Reading the interface between a minibinder and a response regulatory domain

Target, a response regulatory domain-containing protein from Paracoccaceae: MEDAGLGADIGTLIIVENFVEADDLRDAFERFHLGPVVHIRSVEHAQAILAETRHRPQLVVLGVTPDADTAQDLLMEQHLRGARILVLNGPPPEVEPLGIAHLSRPYAEDDLNRAIRQLMS

Starting design, a 75-residue minibinder: QPLRLSDFRSSALADGGEGDGEAFEEFLRERGLVLTESRVTPLGTYYVYESDDYYVEYYLDPDGNIIYLLIRRRR

A model of the two together, with the target as the first chain:
């Protein structure tokens, strides 16, 4: 783990349980040149892997139903480090912070593309 | 052959299914990827499979479940 983490360069980290959704997301982010894409299935695994590999993704997608405190800790840590955040897990807040976007399920490909463009603007 | 995870079927994608790693390894080999690296780590076993078109790395936990997956196209 220590060997793999110190030079790793990734563009996007996707945290979702479903492999098919993760694959659809990967295709979208790769079309926007935001790869390489890493898929991890839970917040707990993401925390462990980020601690061990020292990945520094420029973008993080959170699409699991979180234990709210654990998911917020991960998002806050990544956001403070400068990552842009896409949350798939609920209605957008009335005022969204810069660099954070929300997208509710179900979403169409066009909705996802618009959210990505918003994050990259 | 395109590497599409939608072809990695629900039987291998089932929640809590032990041994997903074996099915995934076969899926990769069927698409012409060959193992180029493996090592045991505290998080589980790390694998790299490659072809001319793809680089795939993943970790399996001790139960054989995929916990980390990176797929990179080489073009």
């Amino acid at each position: 783990m220590e060997d793999a983490g110190l030079g790793a360069d990734i563009g996007t980290l996707i945290i979702v349980e479903n492999f098919v959704e993760a694959d659809d997301l990967r295709d979208a982010f790769e079309r926007f040149h935001l790869g390489p894409v890493v898929h991890i299935r839970s917040v707990e695994h993401a925390q462990a892997i980020l601690a061990e590999t020292r990945h520094r993704p420029q973008l993080v997608v959170l699409g699991v139903t979180p234990d709210a405190d654990t998911a917020q800790d991960l998002l806050m840590e990544q956001h403070l480090r400068g990552a842009r955040i896409l949350v798939l897990n609920g209605p957008p807040p009335e005022v969204e912070p810069l660099g954070i976007a929300h997208l509710s399920r179900p979403y169409a490909e066009d909705d996802l593309n618009r959210a990505i463009r918003q994050l990259m603007s | 052959q395109p590497l599409r995870l939608s072809d990695f079927r629900s039987s291998a994608l089932a929640d809590g299914g032990e041994g997903d790693g074996e099915a995934f390894e076969e899926f990769l080999r069927e698409r012409g990827l060959v193992l180029t690296e493996s090592r045991v780590t505290p998080l589980g076993t790390y694998y790299v499979y490659e072809s001319d078109d793809y680089y795939v790395e993943y970790y399996l936990d001790p139960d054989g479940n995929i916990i980390y997956l990176l797929i990179r196209r080489r073009r």

The binder meets the target on three kinds of surface. Target helices supply Phe19, Val20, Asp23, Asp24, Arg26 and Asp27, along with Ala48, Ile49 and Glu52. A target strand supplies Val37, Val38, His39 and Ile40, and nearby loops add Pro36, Arg41 and His55. The site is therefore part greasy and part acidic. In the starting design, binder Leu5 lies against target Asp23, binder Tyr68 covers Val38, Ile40, Ile49 and His55, and binder Leu70 covers Pro36 and Val38. Binder Leu69 pairs backbone to backbone with target His39.

Every structure and every outcome below is computed by a model, not measured, and no experiment has confirmed any of them. Each step changes the incumbent, meaning the best design so far, and a substitution is carried forward only if the predicted binding improves.

Problem: Residue 5 opens the binder's first helix. Does p.Leu5Met make the binder stick better to the target?

Solution: Yes, binding is predicted to improve, and Met5 joins the incumbent. Leu5 rests on target Asp23 and hydrogen-bonds to it through its backbone. Met5 keeps both contacts and adds packing on target Phe19. The likely reason is that methionine's longer, flexible side chain suits an aromatic neighbor.

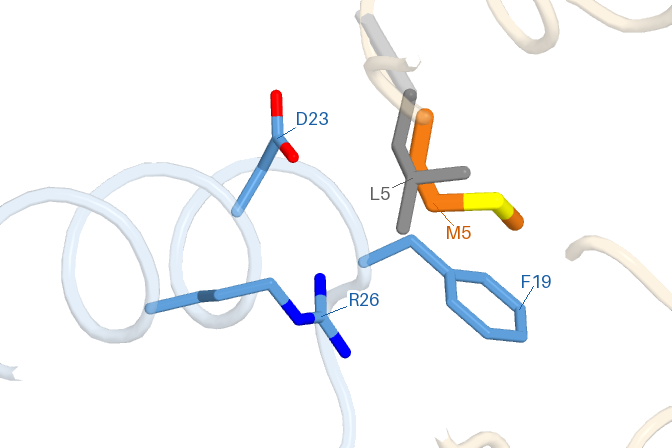
Close-up of p.Leu5Met, with the old side chain gray, the new one orange, and target residues Phe19, Asp23 and Arg26 blue. Here and below, any dashes link polar atoms that lie close in one sampled model; some don't hold up in repeat predictions, and the text doesn't count them.

Problem: Two substitutions arrive together in the binder's strands, p.Tyr55Phe and p.Leu69Thr. Will the target be bound less tightly after them?

Solution: Yes, less tightly, according to the prediction, so the incumbent stays. Residue 55 has no steady target contact before or after. Residue 69 keeps its backbone pairing with target His39 whether it is leucine or threonine. The listed contacts do not explain the loss, and the pair cannot be separated.

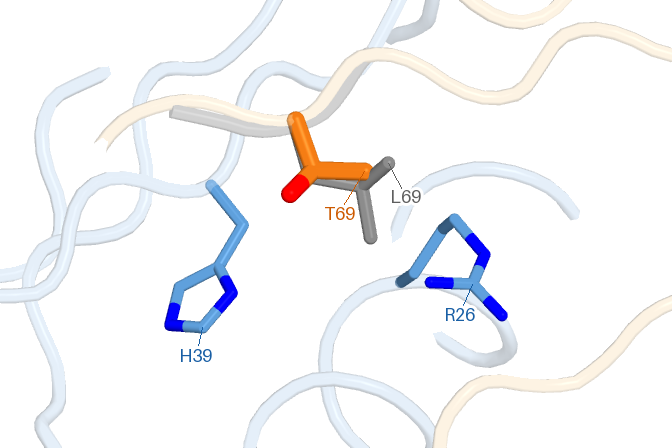
Close-up of p.Leu69Thr, with target residues Arg26 and His39.

Problem: Imagine a version of this binder that differs from the incumbent only by p.Ser6Arg and p.Leu13Glu, both in the first helix. How would its affinity for the target compare?

Solution: Higher predicted affinity than the incumbent, so both are kept. Ser6 offers only a backbone hydrogen bond to target Asp23. Arg6 keeps that bond, packs on target Val20 and forms salt bridges with Asp23 and Asp24. A positive side chain plausibly suits this acidic patch. Residue 13 touches nothing steadily in either form, though its share in the gain is not isolated.

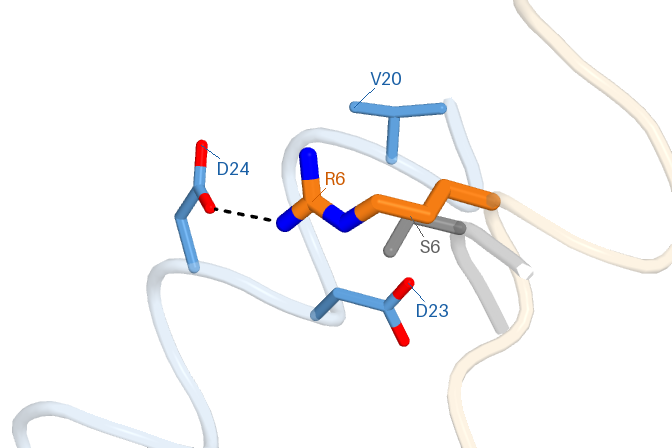
Close-up of p.Ser6Arg, with target residues Val20, Asp23 and Asp24.

Problem: Three substitutions come at once: p.Met5Val and p.Arg6Lys in the first helix, and p.Ile66Val in the loop before the last strand. Do they make the binder stick better to the target?

Solution: No, they are predicted to make binding much worse, and the incumbent stays. Val5 still packs on target Phe19 and Asp23 but loses the backbone hydrogen bond to Asp23. Lys6 keeps its own backbone bond to Asp23 and reaches Asp24 and Asp27 with its charge, yet gives up Val20 and the salt bridge to Asp23. Val66 packs on Phe19 more steadily than Ile66 did. Elsewhere, binder Phe8 gains packing on Phe19, and binder Asp20 gains a salt bridge with target Arg41. The lost contacts at 5 and 6 may outweigh these gains, but no single change can be blamed.

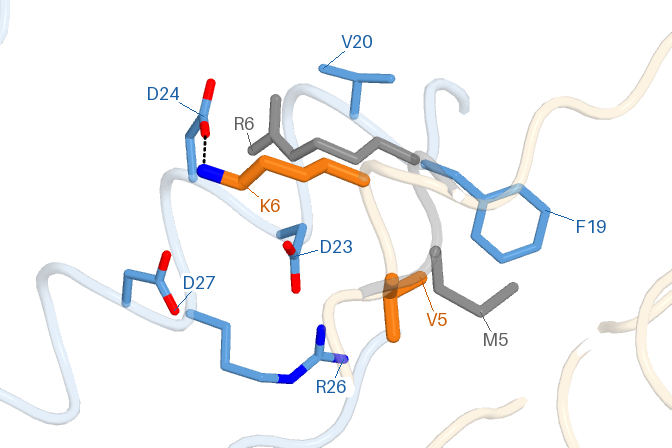
Close-up of p.Arg6Lys and p.Met5Val, with target residues Phe19, Val20, Asp23, Asp24, Arg26 and Asp27.

Problem: Residue 20 sits in the binder's second helix, where Asp20 makes only fleeting contact with target Phe19. Will the target be bound less tightly after p.Asp20Glu?

Solution: No, more tightly, by prediction, and Glu20 is carried forward. It packs on Phe19 and forms a salt bridge with target Arg41. The charge is unchanged, so the extra length of glutamate probably helps it hold both partners. Binder Met5 and Phe8 also gain packing, on Asp23 and Phe19 respectively.

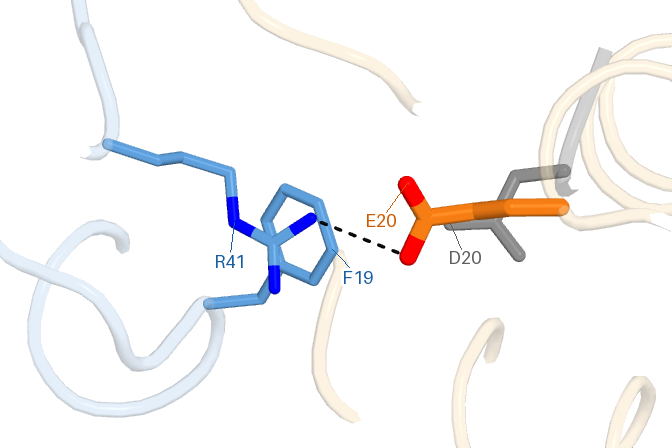
Close-up of p.Asp20Glu, with target residues Phe19 and Arg41.

Problem: Imagine a version that differs from the incumbent only by p.Arg9Gln in the first helix and by p.Tyr55Arg and p.Tyr59Ile in the third strand. How would its affinity compare?

Solution: Higher predicted affinity than the incumbent, and all three are kept. Arg9 has no steady contact, whereas Gln9 packs on target Phe19. Arg55 only brushes target Gly5. Tyr59 touches target Leu6 loosely, while Ile59 packs on it, a reasonable match of greasy side chains. Binder Glu57 now packs on Gly5, and Tyr68 on Leu6 and His55, though Met5 loses its packing on Asp23. The gain belongs to the trio.

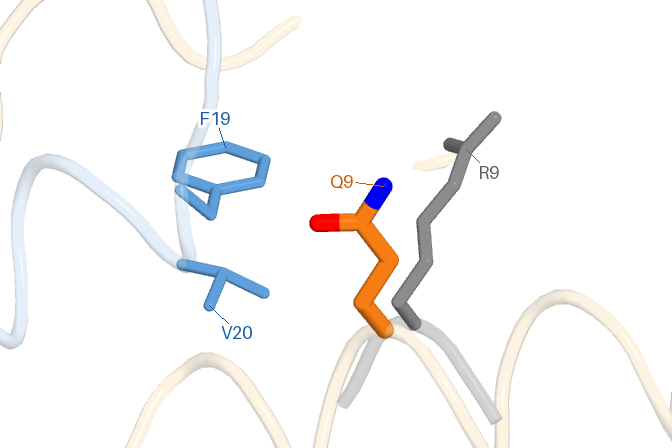
Close-up of p.Arg9Gln, with target residues Phe19 and Val20.

Problem: Residue 70 lies in the last strand, where Leu70 packs on target Pro36 and Val38. Does p.Leu70Lys make the binder stick better?

Solution: No, binding is predicted to worsen, and the incumbent stays. Lys70 still packs on both residues, and its side chain hydrogen-bonds to the backbone of target Asp9. Even so, a charge beside proline and valine is probably costly. Binder Tyr68 also loses its packing and hydrogen bond to target His55.

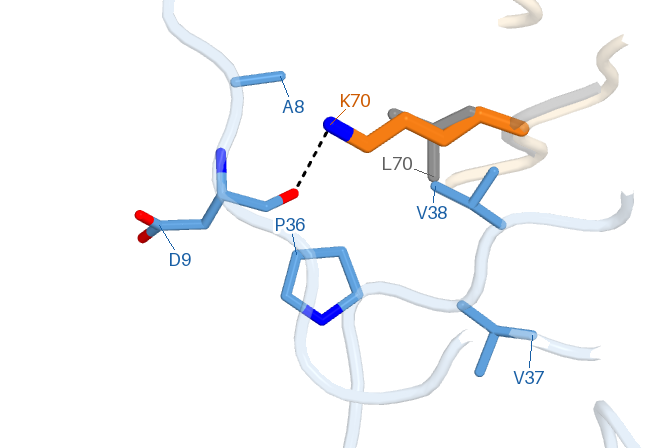
Close-up of p.Leu70Lys, with target residues Ala8, Asp9, Pro36, Val37 and Val38.

Problem: Residue 42 is in a binder loop, where Pro42 packs on target Glu52. Will the target be bound less tightly after p.Pro42Ser?

Solution: No, about equally tightly, by prediction, so the incumbent stays. Ser42 trades the packing for a hydrogen bond to the same Glu52, and these contacts may roughly balance. Binder Arg6 also gains a salt bridge with target Asp23, without visible benefit.

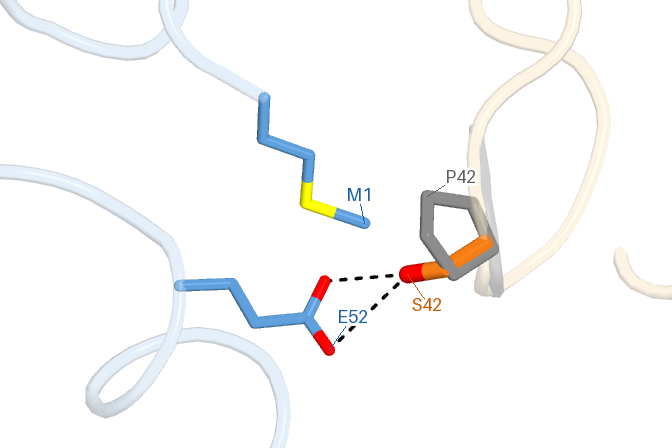
Close-up of p.Pro42Ser, with target residues Met1 and Glu52.

Problem: Imagine a version that differs from the incumbent only by p.Pro42Ser and p.Arg72Gln, the latter in the last strand. How would its affinity compare?

Solution: Comparable predicted affinity, so the incumbent stays. Ser42 again hydrogen-bonds to target Glu52, and Gln72 packs on target Pro36 just as Arg72 does. That contact evidently does not need the positive charge. Glu57 loses its packing on Gly5.

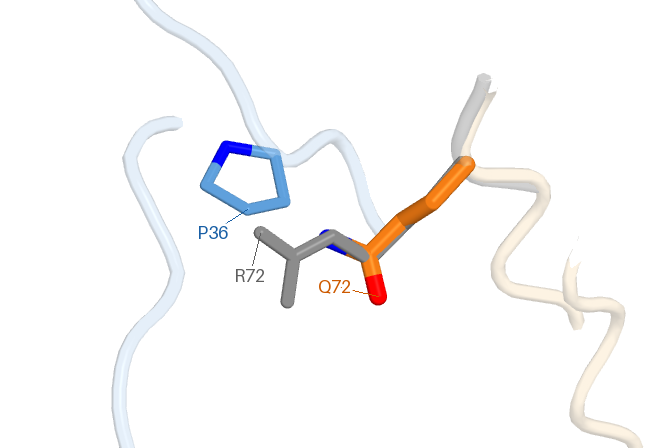
Close-up of p.Arg72Gln, with target residue Pro36.

Problem: Now p.Glu57Asp in the third strand is joined by p.Leu70Gln in the last. Does the pair make the binder stick better?

Solution: No, the prediction is weaker binding, and the incumbent stays. Asp57 is shorter and meets target Gly5 only in passing. Gln70 keeps Val38 but loses Pro36, and its polar side chain probably suits this greasy spot poorly. Tyr68 loses Leu6 and its hydrogen bond to His55, and binder Ile66 loses a backbone hydrogen bond to target Arg41. The two substitutions' effects remain entangled.

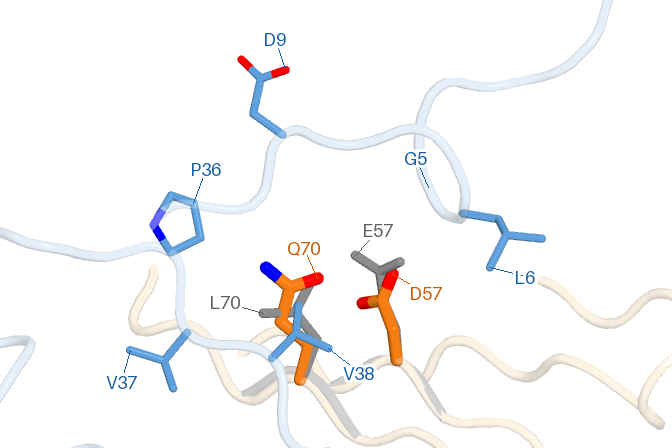
Close-up of p.Leu70Gln and p.Glu57Asp, with target residues Gly5, Leu6, Asp9, Pro36, Val37 and Val38.

Problem: Ile67, in the last strand, packs on target His45. Will the target be bound less tightly after p.Ile67Val?

Solution: No, about equally tightly, by prediction, and the incumbent stays. Val67 packs on His45 too. Both side chains are greasy and similar in size, which fits the small effect.

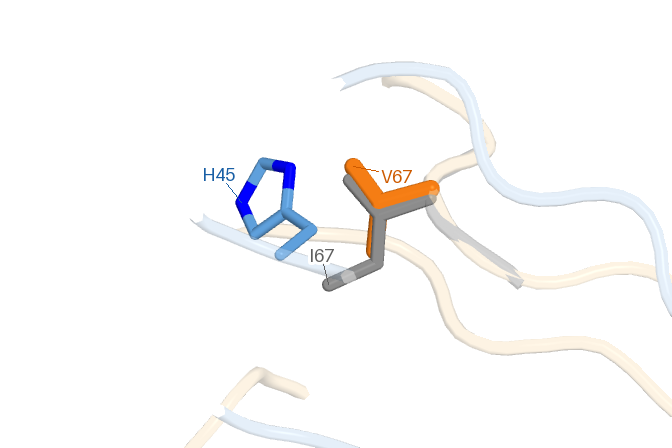
Close-up of p.Ile67Val, with target residue His45.

Problem: Imagine a version that differs from the incumbent only by p.Pro42Ser, p.Leu60Val and p.Arg72Gln. How would its affinity compare?

Solution: Roughly unchanged, by prediction, so the incumbent stays. Ser42 and Gln72 behave as before, and residue 60 has no steady target contact in either form. Phe8 loses Phe19, Glu57 loses Gly5 and Tyr68 loses its packing on His55, while Met5 regains Asp23. The contacts do not show why those losses cost so little.

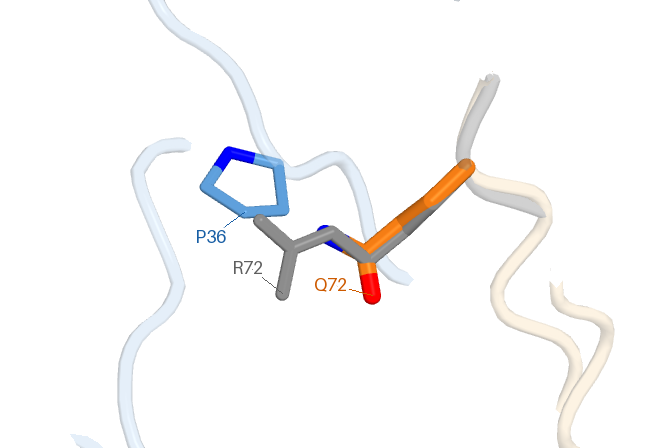
Close-up of p.Arg72Gln, made alongside p.Pro42Ser and p.Leu60Val, with target residue Pro36.

Problem: p.Leu70Lys returns, this time with p.Phe24Met in the second helix. Does the pair make the binder stick better?

Solution: No, binding is again predicted to worsen, and the incumbent stays. Residue 24 has no steady target contact either way. Lys70 repeats its packing and its bond to the Asp9 backbone. Binder Arg4 loses a salt bridge with target Asp27, and Arg6 loses its backbone bond to Asp23. The charge at 70 is a likely contributor, since that substitution alone also fares worse.

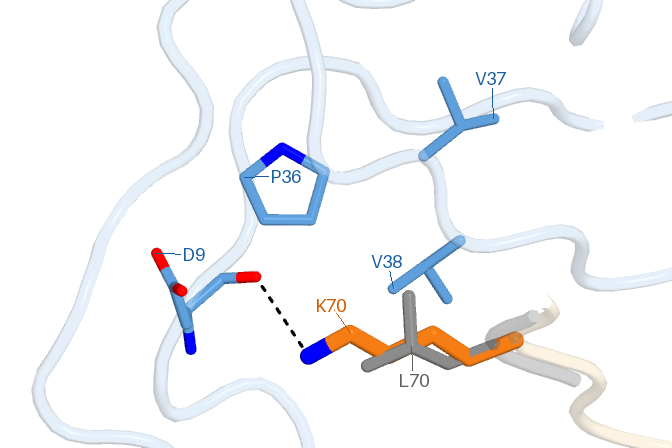
Close-up of p.Leu70Lys, made alongside p.Phe24Met, with target residues Asp9, Pro36, Val37 and Val38.

Problem: Will the target be bound less tightly after p.Gly16Pro, in a binder loop, together with p.Leu70Lys?

Solution: Yes, less tightly, by prediction, so the incumbent stays. Residue 16 makes no steady contact as glycine or proline. Lys70 makes the same contacts as before, and Tyr68 again loses His55. The lysine offers the same probable explanation, though proline's share is unknown.

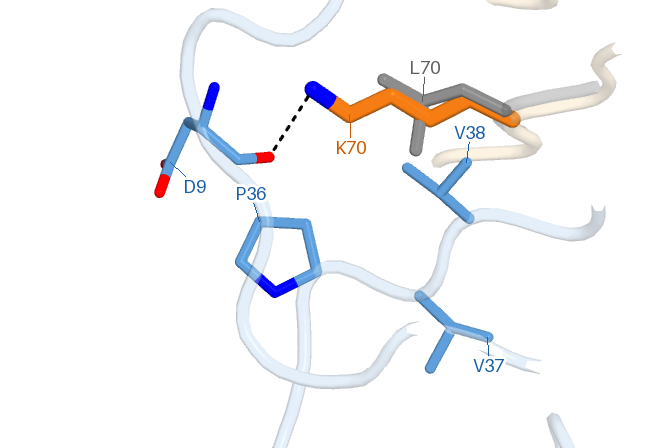
Close-up of p.Leu70Lys, made alongside p.Gly16Pro, with target residues Asp9, Pro36, Val37 and Val38.

Problem: Imagine a version that differs from the incumbent only by p.Pro2Glu, near the start of the chain, and p.Glu26Ala, in the second helix. How would its affinity compare?

Solution: Comparable predicted affinity, and the incumbent stays. Neither position touches the target steadily before or after, which fits the result. Glu57 loses Gly5.

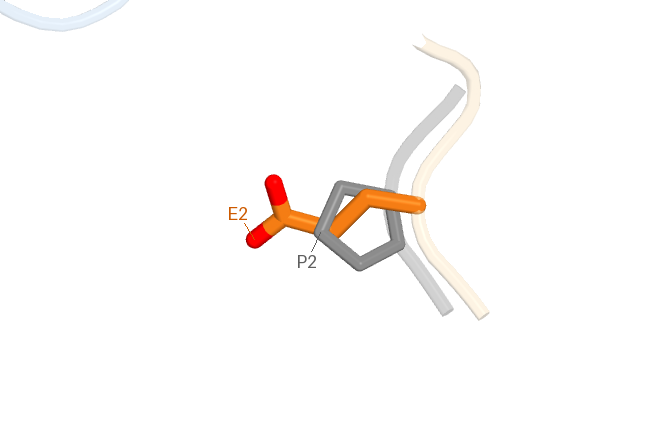
Close-up of p.Pro2Glu, with no target residue close enough to be drawn.

Problem: Arg39, in the first strand, meets target Leu6 only loosely. Does p.Arg39Tyr make the binder stick better?

Solution: No, binding is predicted to stay roughly where it was, so the incumbent stays. Tyr39 packs on Leu6, and Arg6 gains a salt bridge with Asp23, but Glu57 loses Gly5. Extra contacts do not always bring a predicted gain.

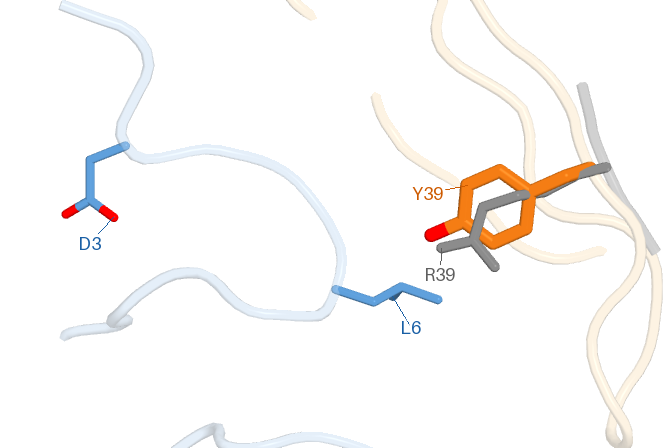
Close-up of p.Arg39Tyr, with target residues Asp3 and Leu6.

Problem: Tyr46, in the second strand, packs on target Leu6. Will the target be bound less tightly after p.Tyr46Gln?

Solution: No, about equally tightly, by prediction, and the incumbent stays. Gln46 still packs on Leu6, so the aromatic ring seems dispensable here. Tyr68 loses Leu6, and Glu57 loses Gly5.

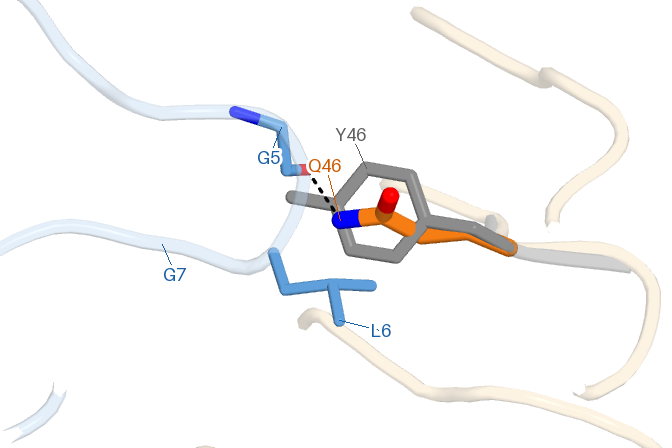
Close-up of p.Tyr46Gln, with target residues Gly5, Leu6 and Gly7.

Problem: Imagine a version that differs from the incumbent only by p.Thr41Ile, in the first strand. How would its affinity compare?

Solution: About the same, by prediction, so the incumbent stays. Thr41 and Ile41 both graze target Leu6, and the greasier side chain gains no firmer hold. Glu57 loses Gly5 once more.

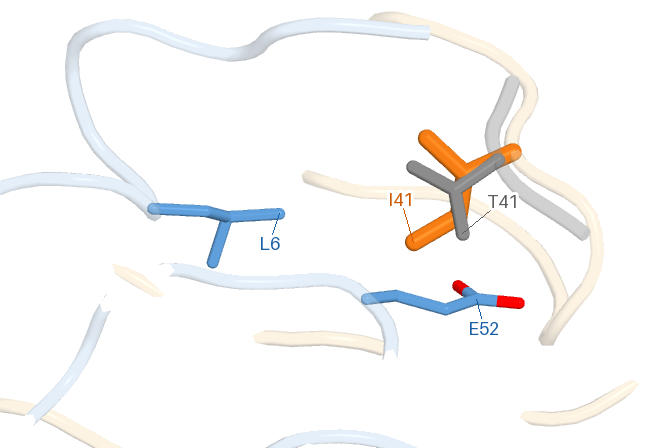
Close-up of p.Thr41Ile, with target residues Leu6 and Glu52.

The overall best is the design that gained p.Arg9Gln, p.Tyr55Arg and p.Tyr59Ile on top of p.Leu5Met, p.Ser6Arg, p.Leu13Glu and p.Asp20Glu. Its binding is predicted to be far stronger than the starting design's.

Final design: QPLRMRDFQSSAEADGGEGEGEAFEEFLRERGLVLTESRVTPLGTYYVYESDDYRVEYILDPDGNIIYLLIRRRR

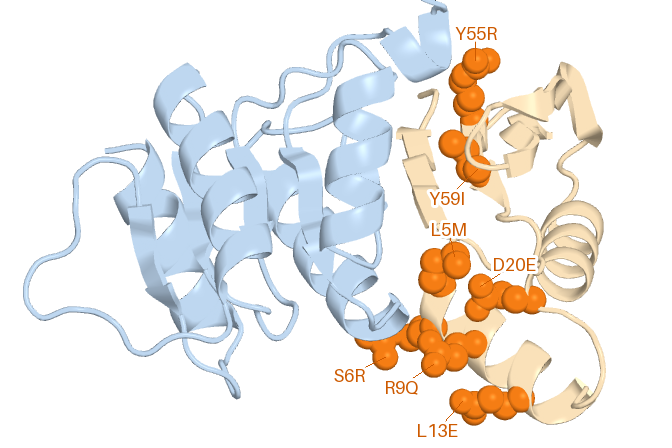
The whole final complex, with the target pale blue, the binder pale orange, and the side chains that differ from the start shown as orange spheres.

What does this target want from a binder? Around target Phe19 and its acidic neighbors, the predictions favor methionine at binder position 5 and glutamate at 20, each supported by a step of its own. They also favor arginine at 6, facing Asp23 and Asp24, although it arrived with p.Leu13Glu. Valine at 5 and lysine at 6 appear only in a much weaker triple, so their separate costs are unknown. Glutamine at 9 and isoleucine at 59 make sensible contacts with Phe19 and Leu6, but their benefit is shared with arginine at 55.

Beside target Pro36 and Val38, position 70 calls for a greasy side chain. Lysine there is predicted to weaken binding alone and in both pairs, and glutamine fares worse alongside p.Glu57Asp. Tyr68 spans several target residues and is worth preserving, though no step replaces it. Threonine at 69 is a caution only, because it was tried with another change.

Other positions look tolerant: serine at 42, valine at 67, tyrosine at 39, glutamine at 46 and isoleucine at 41 each leave the prediction about level, as does glutamine at 72 alongside serine at 42. The packing of Glu57 on Gly5 vanishes in several of these level steps, so a single lost contact is weak evidence of harm. The predictions favor protecting the greasy contact at 70 and the charge pairing near Asp23, Asp24 and Arg41, and avoiding charge beside Pro36 and Val38.